The target was a bacterial protein of the SMI1/KNR4 family, possibly a single domain of it, and the binder was an antibody Fv.

Target sequence: MIPTYWRNFITVNDIIGCDFEVSEEDDLSQLGADMRIMSIEQCISEATECYPGIVALKEGYVPVAMCLAGSGDYYYIKTTEGENGSLYRVYHDAVDGNHIASSGIEKVLNRYVSLL

Starting heavy and light chains: VH: EVKLEESGGGLVQPGGSMKLSCAASGFELGYYKMDWVRQSPEKGLEWVAEIQPKGHGSATNYAESVKGRFTISRDDSRSVVYLQMNNLKPEDTGIYYCTGDRLKYWGQGTTLTVSS VL: DIVLTQSPASLAVSLGQRATISCRASESFPKREGSSLNWFQQKAGQPPKFLIYAASKLRSGVPARFSGSGSGTDFSLIIHPVEEDDTAVYFCQQSLSLSYTFGGGTKLEIK

Here is the predicted structure of the unmutated complex.
């Protein structure tokens, strides 16, 4: 469920529970992002016991960071993109039942390693 | 199809108690944040209480106007959300809506009238 | 608490014309937090229906004649062209704070 390359990324860099900011200028959606890297247990809980994670998982997106802003729109990676993949924001309000509109998934960083 | 059905409203004297129920079907209740929102002509729409999904520990939060008097709870195995309302006041009069998944789904409402 | 002030309280718009509904917040929404302003529609005898999230993004199934815009303290809902089915009260709602609040509502009538 949570890819080995992500597990390695967060372990090697010792970033579990660490906060990151992406400036408005660097965020591809231009909103800016404030996040905290989740533990593997938190990622699994968000993906399997909460929306939008449950729906996003069906589309190959797994949650990896919680939102520190009031919106509550968590951050995800797309597992088919591998270790060179992007970081995404998933708008929880775009979820309706078992569907998430593609417009409700926005790229924040072309490569998630750019968090460092 | 997601359905939310409220019940338990009625007429009650000031200082009295009432328990509202919200029966949920068409989705796994434990995965959703649930809210109660009430509506009156005098105050319009007013958020009352929330309960987080099971994956977030079912944590609760309340509007200041009801804190200490109202208790939201959930029985995910029975797919029901409750609102226990104590020490009711005339200003608690209104239509009470059960809402799901951060206000995406709404029941038809149940009417509470607090009158002496 | 964040106060949302809507204007006008009511408006009557001819079929096919533009309706503009304003929502002003008592606190500025940071750009990072701009996704926390939502719009709801309530028809007589029905519960509210979630139309727009993140100030400008339409929920699935909402017609394209609805649009939202704004940032900071000033937000708008625009309906163009207005249809008979749009007779309703419209509410803005914020989730910037944990204590959600709603605007007082704007009644739209079609003439």
């Amino acid at each position: 469920m949570i890819p080995t390359y992500w597990r390695n990324f967060i372990t090697v860099n010792d970033i579990i529970g660490c906060d990151f900011e992406v400036s408005e200028e660097d965020d591809l959606s231009q909103l800016g992002a404030d996040m905290r890297i989740m533990s593997i247990e938190q990622c699994i809980s968000e993906a399997t016991e909460c929306y939008p994670g449950i729906v996003a998982l069906k589309e190959g997106y797994v949650p990896v960071a919680m939102c520190l802003a009031g919106s509550g729109d968590y951050y995800y990676i797309k597992t088919t993109e591998g270790e060179n993949g992007s970081l995404y924001r998933v708008y929880h309000d775009a979820v309706d039942g078992n569907h998430i509109a593609s417009s409700g998934i926005e790229k924040v960083l072309n490569r998630y390693v750019s968090l460092l | 199809e997601v359905k939310l059905e409220e019940s338990g409203g009625g007429l009650v004297q000031p200082g009295g108690s009432m328990k509202l129920s919200c029966a949920a079907s068409g989705f796994e209740l434990g995965y959703y944040k649930m809210d109660w929102v009430r509506q009156s002509p005098e105050k319009g729409l007013e958020w009352v209480a929330e309960i987080q999904p099971k994956g977030h520990g079912s944590a609760t939060n309340y509007a200041e106007s009801v804190k200490g008097r109202f208790t939201i709870s959930r029985d995910d195995s029975r797919s029901v959300v409750y609102l226990q309302m104590n020490n009711l006041k005339p200003e608690d009069t209104g239509i009470y809506y059960c809402t799901g998944d951060r206000l995406k789904y709404w029941g038809q409402g149940t009417t509470l009238t607090v009158s002496s | 608490d964040i106060v949302l002030t809507q204007s006008p309280a009511s408006l009557a718009v001819s079929l096919g014309q533009r309706a503009t509904i304003s929502c002003r917040a008592s606190e500025s929404f940071p750009k990072r937090e701009g996704s926390s302003l939502n719009w709801f529609q309530q028809k007589a005898g029905q519960p509210p229906k979630f139309l727009i999230y993140a100030a400008s993004k339409l929920r699935s199934g909402v017609p394209a004649r609805f649009s939202g815009s704004g940032s900071g303290t000033d937000f708008s809902l625009i309906i163009h062209p207005v249809e008979e089915d749009d007779t309703a009260v419209y509410f803005c709602q914020q989730s910037l704070s944990l204590s959600y609040t709603f605007g007082g509502g704007t009644k739209l009538e079609i003439k």

Numbering runs sequentially along each chain, and binder residues are marked heavy or light; all others are the target's. The site took in a largely helical patch from Ser45 to Ile54, loops around Leu31 and Gly70, and a stretch from Tyr91 to Gly97, with acidic side chains scattered throughout. Nothing was measured in a laboratory: every structure and outcome was computed. Each mutant was compared with the template, the best design up to that point.

## Heavy 55 and light 33

Swapped into the starting design, heavy Gly55Pro/light Glu33Asp was predicted to boost binding. In CDR-H2, glycine had only grazed Ser45, Glu49 and Cys50, whereas the proline ring rested against all three. Neighbouring heavy His56 gave up contact with Cys50 and gained a hydrogen bond to Tyr74. In CDR-L1, the shorter aspartate stayed against Ala69 but lost a hydrogen bond to the Gly70 backbone. Added packing and a stiffer loop were plausible benefits of proline, although neither change was tried alone. This mutant became the template.

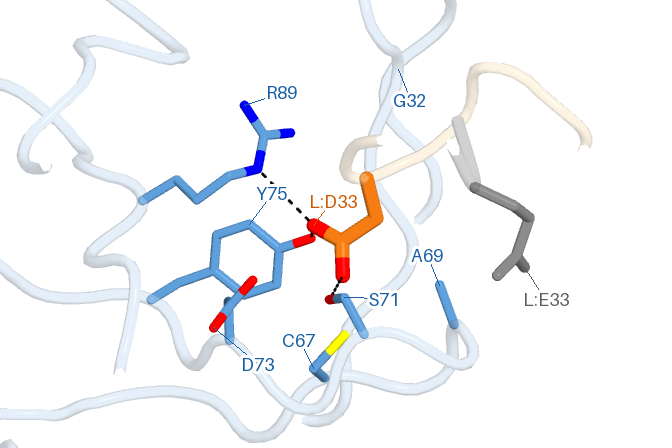
Light Glu33Asp near target Ala69, Ser71 and Asp73, with the old side chain gray, the new one orange and target residues blue. Dashes in these pictures mark polar contacts in a single prediction; only those that persist from model to model count as bonds in the text.

## Tyrosines in CDR-L1

Light Lys31Tyr/Asp33Tyr, compared with the template, produced looser predicted binding. Light Tyr31 kept the lysine's contacts with Glu24 and Leu31 and added packing and a hydrogen bond at Gln30, while light Tyr33 still lay against Ala69. Light Arg32 lost its bond to the Val22 backbone. These contacts did not clearly explain the decline, and the template was retained.

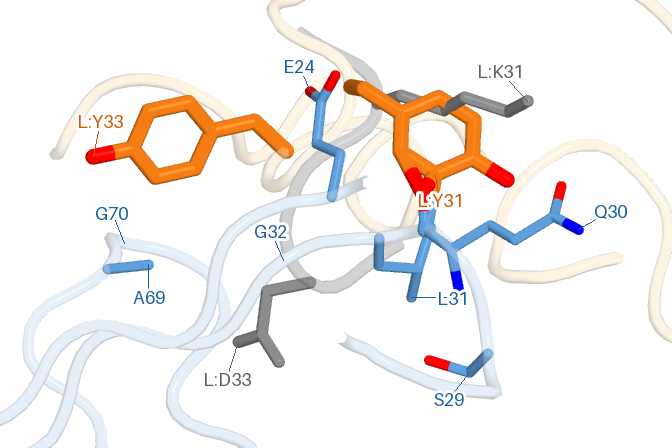
Light Lys31Tyr/Asp33Tyr beside target Glu24, Gln30, Leu31 and Ala69.

## Heavy 31 and 55

Heavy Tyr31Arg/Pro55Tyr was expected to weaken binding greatly. In the template, the CDR-H1 tyrosine had lain against Glu49, Tyr51 and Ile54, with the proline on the same patch. The mutant could not be placed reliably, so its contacts were unknown. A bulky ring may have crowded the space that proline had filled, but either change could have been responsible.

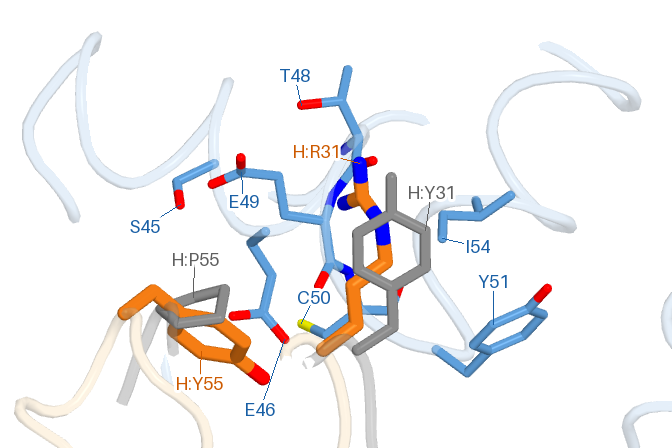
Heavy Tyr31Arg/Pro55Tyr laid onto the template's pose, near target Ser45, Glu49, Cys50, Tyr51 and Ile54.

## Charges in CDR-L1

Light Lys31Glu/Asp33Asn gave a worse predicted binder. Light Glu31 lost the lysine's contact with Glu24 and only brushed Leu31, while light Asn33 remained against Ala69. Light Arg32 also let go of Glu21 and Val22. Repulsion from Glu24 was a reasonable explanation, though the asparagine's share could not be separated.

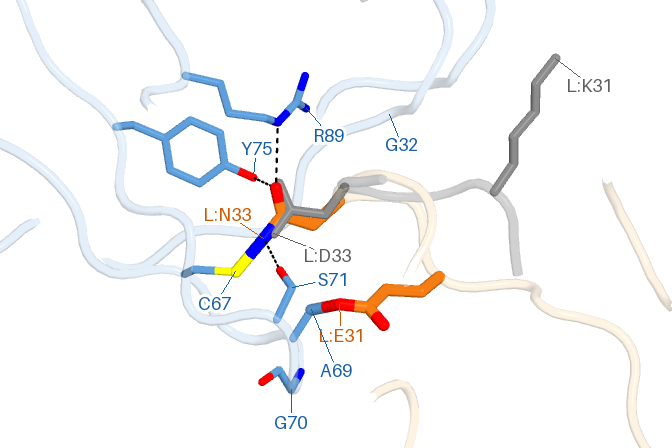
Light Lys31Glu/Asp33Asn, with target Gly32, Ala69, Gly70 and Ser71.

## Heavy 104 and light 57

Introduced into the template, heavy Lys104Ser/light Lys57Arg severely impaired modelled binding. The CDR-H3 lysine had hydrogen-bonded to the His92 backbone and lain against Asp93. The CDR-L2 lysine had touched Tyr91, bonded to the Ser103 backbone and formed a salt bridge with Glu106. No dependable pose emerged for the mutant. Serine lacks lysine's reach and charge, and arginine has a broader tip, so either might have disturbed the fit.

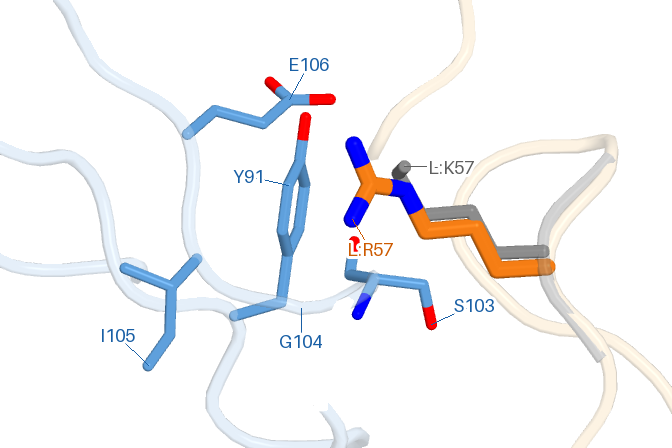
Light Lys57Arg laid onto the template's pose, near target Tyr91, Ser103 and Glu106.

## Heavy 31 and light 53

Relative to the template, heavy Tyr31Arg/light Tyr53Asn produced much looser predicted binding. The arginine preserved contact with Glu49, Tyr51 and Ile54 and added hydrogen bonds to the Thr48 and Glu49 backbone. At the light framework position, however, tyrosine had covered Tyr91, Asp93 and Ala94, and asparagine scarcely reached Tyr91. Losing that broad aromatic surface seemed the likelier cause, but heavy Arg31 had now appeared in two poor mutants and remained suspect.

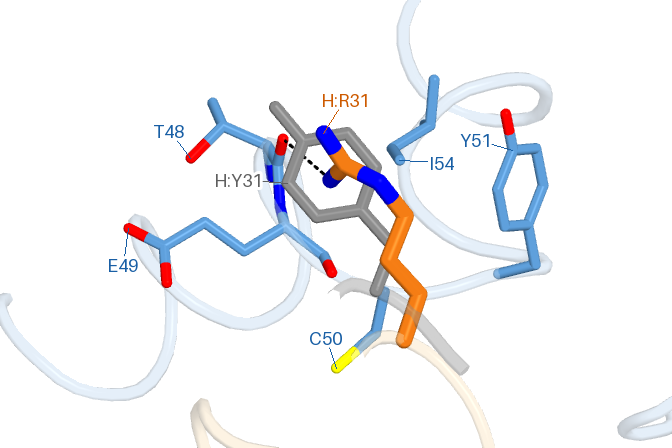
Heavy Tyr31Arg beside target Thr48, Glu49, Tyr51 and Ile54.

## Light 59

Light Arg59Glu was expected to weaken binding sharply. The CDR-L2 arginine had donated a hydrogen bond to the Asp93 backbone, which glutamate could not replace. Heavy Lys104 lost its bond to His92, though it gained one to Val95, and light Tyr53 slipped off Ala94. A negative charge close to Asp93 and Asp96 probably cost more than the missing bond did.

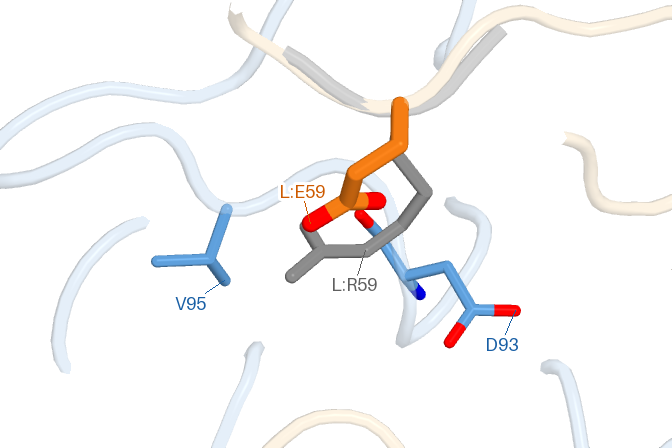
Light Arg59Glu near target Asp93 and Val95.

## Light 34

Light Gly34Ile made a better predicted binder. Glycine had held no lasting contact, whereas isoleucine settled against Leu31, pairing two hydrophobic side chains. Farther off, heavy Asp101 gained a hydrogen bond to His92, and heavy Arg102 formed salt bridges with Asp73 and Asp93. The new CDR-L1 contact may have helped seat CDR-H3, outweighing a few contacts lost by the light chain. This mutant became the template.

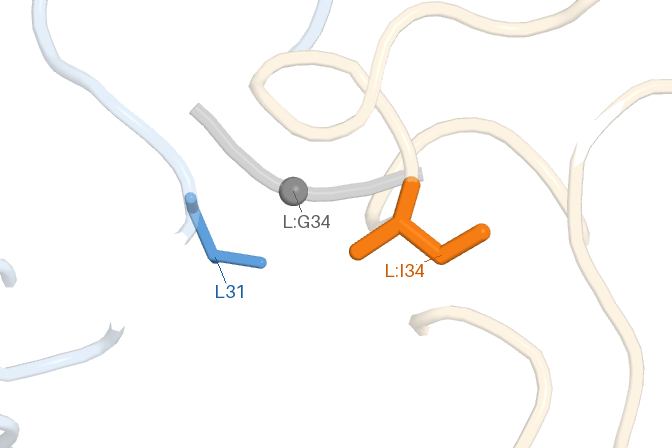
Light Gly34Ile beside target Leu31.

## Light 33 and 59

Placed in the new template, light Asp33Lys/Arg59Ser greatly impaired predicted binding. The aspartate had been hydrogen-bonded to the backbone of Gly70 and Ser71, and the arginine to that of Asp93 and Val95. The mutant had no trustworthy pose to examine. Lysine cannot accept bonds from backbone amides as a carboxylate can, which suggested one cause without isolating it.

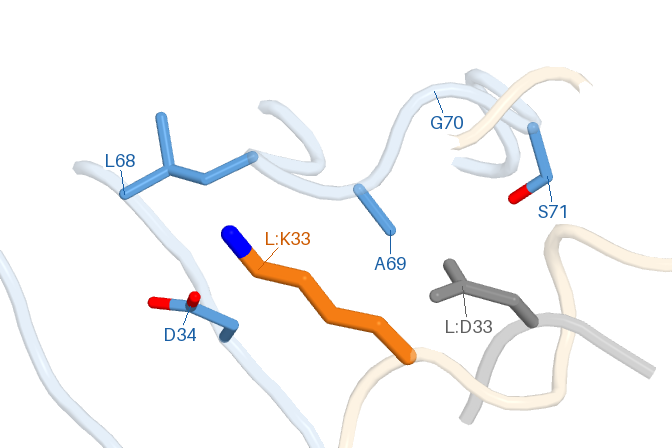
Light Asp33Lys near target Ala69, Gly70 and Ser71.

## Heavy 105

Heavy Tyr105Lys, set against the template, produced looser modelled binding. The tyrosine had only skimmed Gly97, and lysine found no steady partner. Yet heavy Asp101 lost its bond to His92, and heavy Arg102 lost both salt bridges while bonding to His92 instead. The ring may therefore have served mainly to support the shape of CDR-H3.

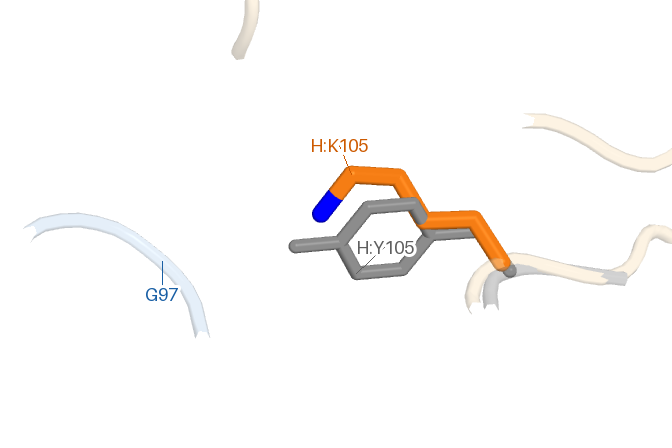
Heavy Tyr105Lys near target Gly97.

## Light 35 and 59

Light Ser35Gly/Arg59Ala was expected to leave binding about as it was. Glycine gave up the serine's hydrogen bond to Asp73 and most of its contact with Tyr91, and alanine lost both of the arginine's backbone bonds. Heavy Arg102 exchanged its Asp93 bridge for bonds to Gly72 and His92. Either the lost bonds mattered little or the changes offset each other. Neither was carried forward from this mutant.

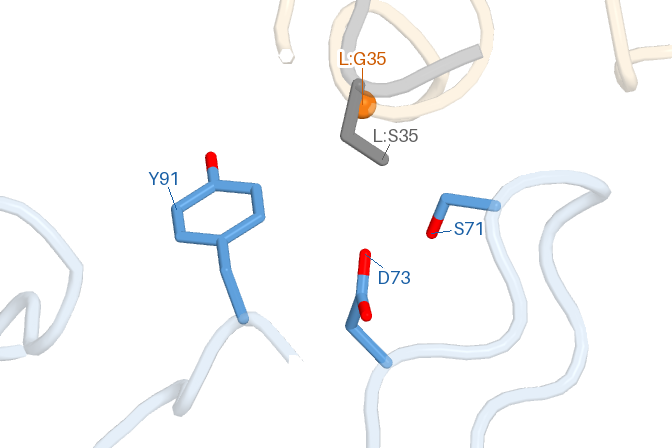
Light Ser35Gly near target Ser71, Asp73 and Tyr91.

## Light 31 and 59

Light Lys31Arg/Arg59Pro yielded a worse predicted binder. Light Arg31 still touched Glu24 and Leu31, but a bond to the Gln30 backbone replaced the salt bridge that lysine now made with Glu24. Light Pro59 held no steady contact and may have constrained its loop. Heavy Asp101 again lost its His92 bond and heavy Arg102 its bridges, and the cost could not be assigned to one change.

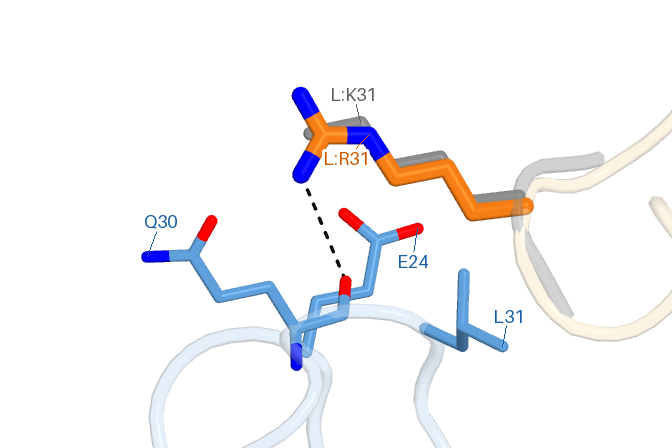
Light Lys31Arg beside target Glu24, Gln30 and Leu31.

## Light 32 and 35

Swapped into the template, light Arg32Lys/Ser35Gly boosted predicted binding. Lysine kept the arginine's salt bridge with Asp34, its backbone bond with Leu31 and its contact with Ala69, but left Glu21 and Gly32. Glycine again shed the Asp73 bond, while light Lys57 regained a bond to Ser103. The mostly reduced contacts did not explain the gain, though smaller residues may have let CDR-L1 settle more easily. This mutant became the template.

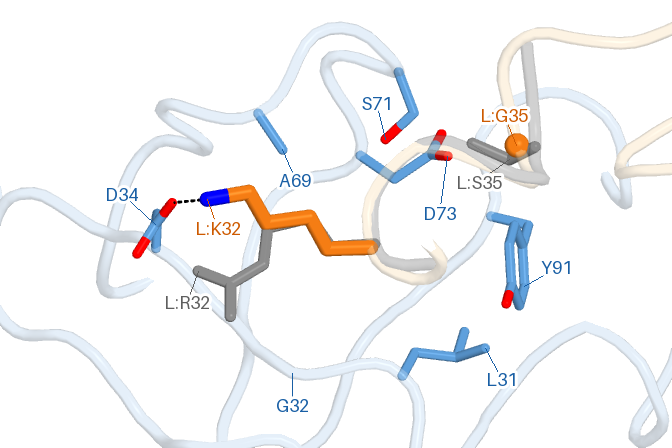
Light Arg32Lys/Ser35Gly with target Leu31, Asp34, Ala69, Asp73 and Tyr91.

## Light 31

Light Lys31Trp, compared with the template, produced far looser predicted binding. Tryptophan lay against Glu24 and Leu31 but could not form the lysine's salt bridge. Heavy Asp101, Arg102 and Lys104 also lost links to His92, Asp73 and Val95, respectively. Together with the earlier substitutions here, this suggested that the position needed both a positive charge and a slender side chain.

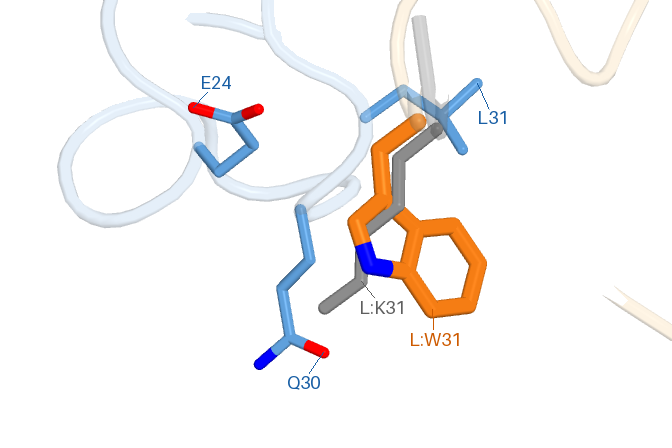
Light Lys31Trp beside target Glu24, Gln30 and Leu31.

## The resulting design

The best design combined heavy Gly55Pro with light Arg32Lys/Glu33Asp/Gly34Ile/Ser35Gly. It was predicted to bind far better than the starting antibody, with a confidently modelled interface.

Final heavy and light chains: VH: EVKLEESGGGLVQPGGSMKLSCAASGFELGYYKMDWVRQSPEKGLEWVAEIQPKPHGSATNYAESVKGRFTISRDDSRSVVYLQMNNLKPEDTGIYYCTGDRLKYWGQGTTLTVSS VL: DIVLTQSPASLAVSLGQRATISCRASESFPKKDIGSLNWFQQKAGQPPKFLIYAASKLRSGVPARFSGSGSGTDFSLIIHPVEEDDTAVYFCQQSLSLSYTFGGGTKLEIK

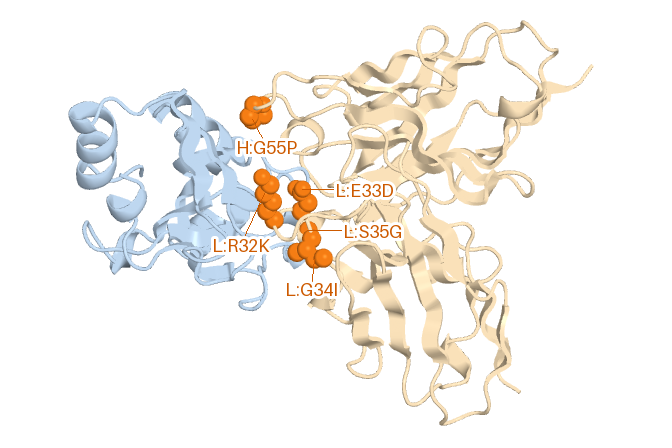
The whole final complex, with the target pale blue, the binder pale orange and side chains that differ from the start as orange spheres.

## What the target favored

The predictions favored hydrophobic packing in three places: light Ile34 on Leu31, light Tyr53 across Tyr91 to Ala94, and heavy Tyr31 and Pro55 around Glu49. Only the isoleucine's benefit was isolated. Positive side chains complemented the acidic surface, with light Lys31 at Glu24, light Lys32 at Asp34, light Lys57 at Glu106, and heavy Arg102 and Lys104 around Asp93. Light Asp33 suited the Gly70 backbone, light 35 could be as small as glycine, and heavy 105 did better as tyrosine than as lysine.

The predictions argued against an acid at light 59, although alanine was tolerated there alongside light Gly35, and against bulky rings or a negative charge at light 31. They also discouraged changes that unsettled CDR-H3, even when made far from that loop.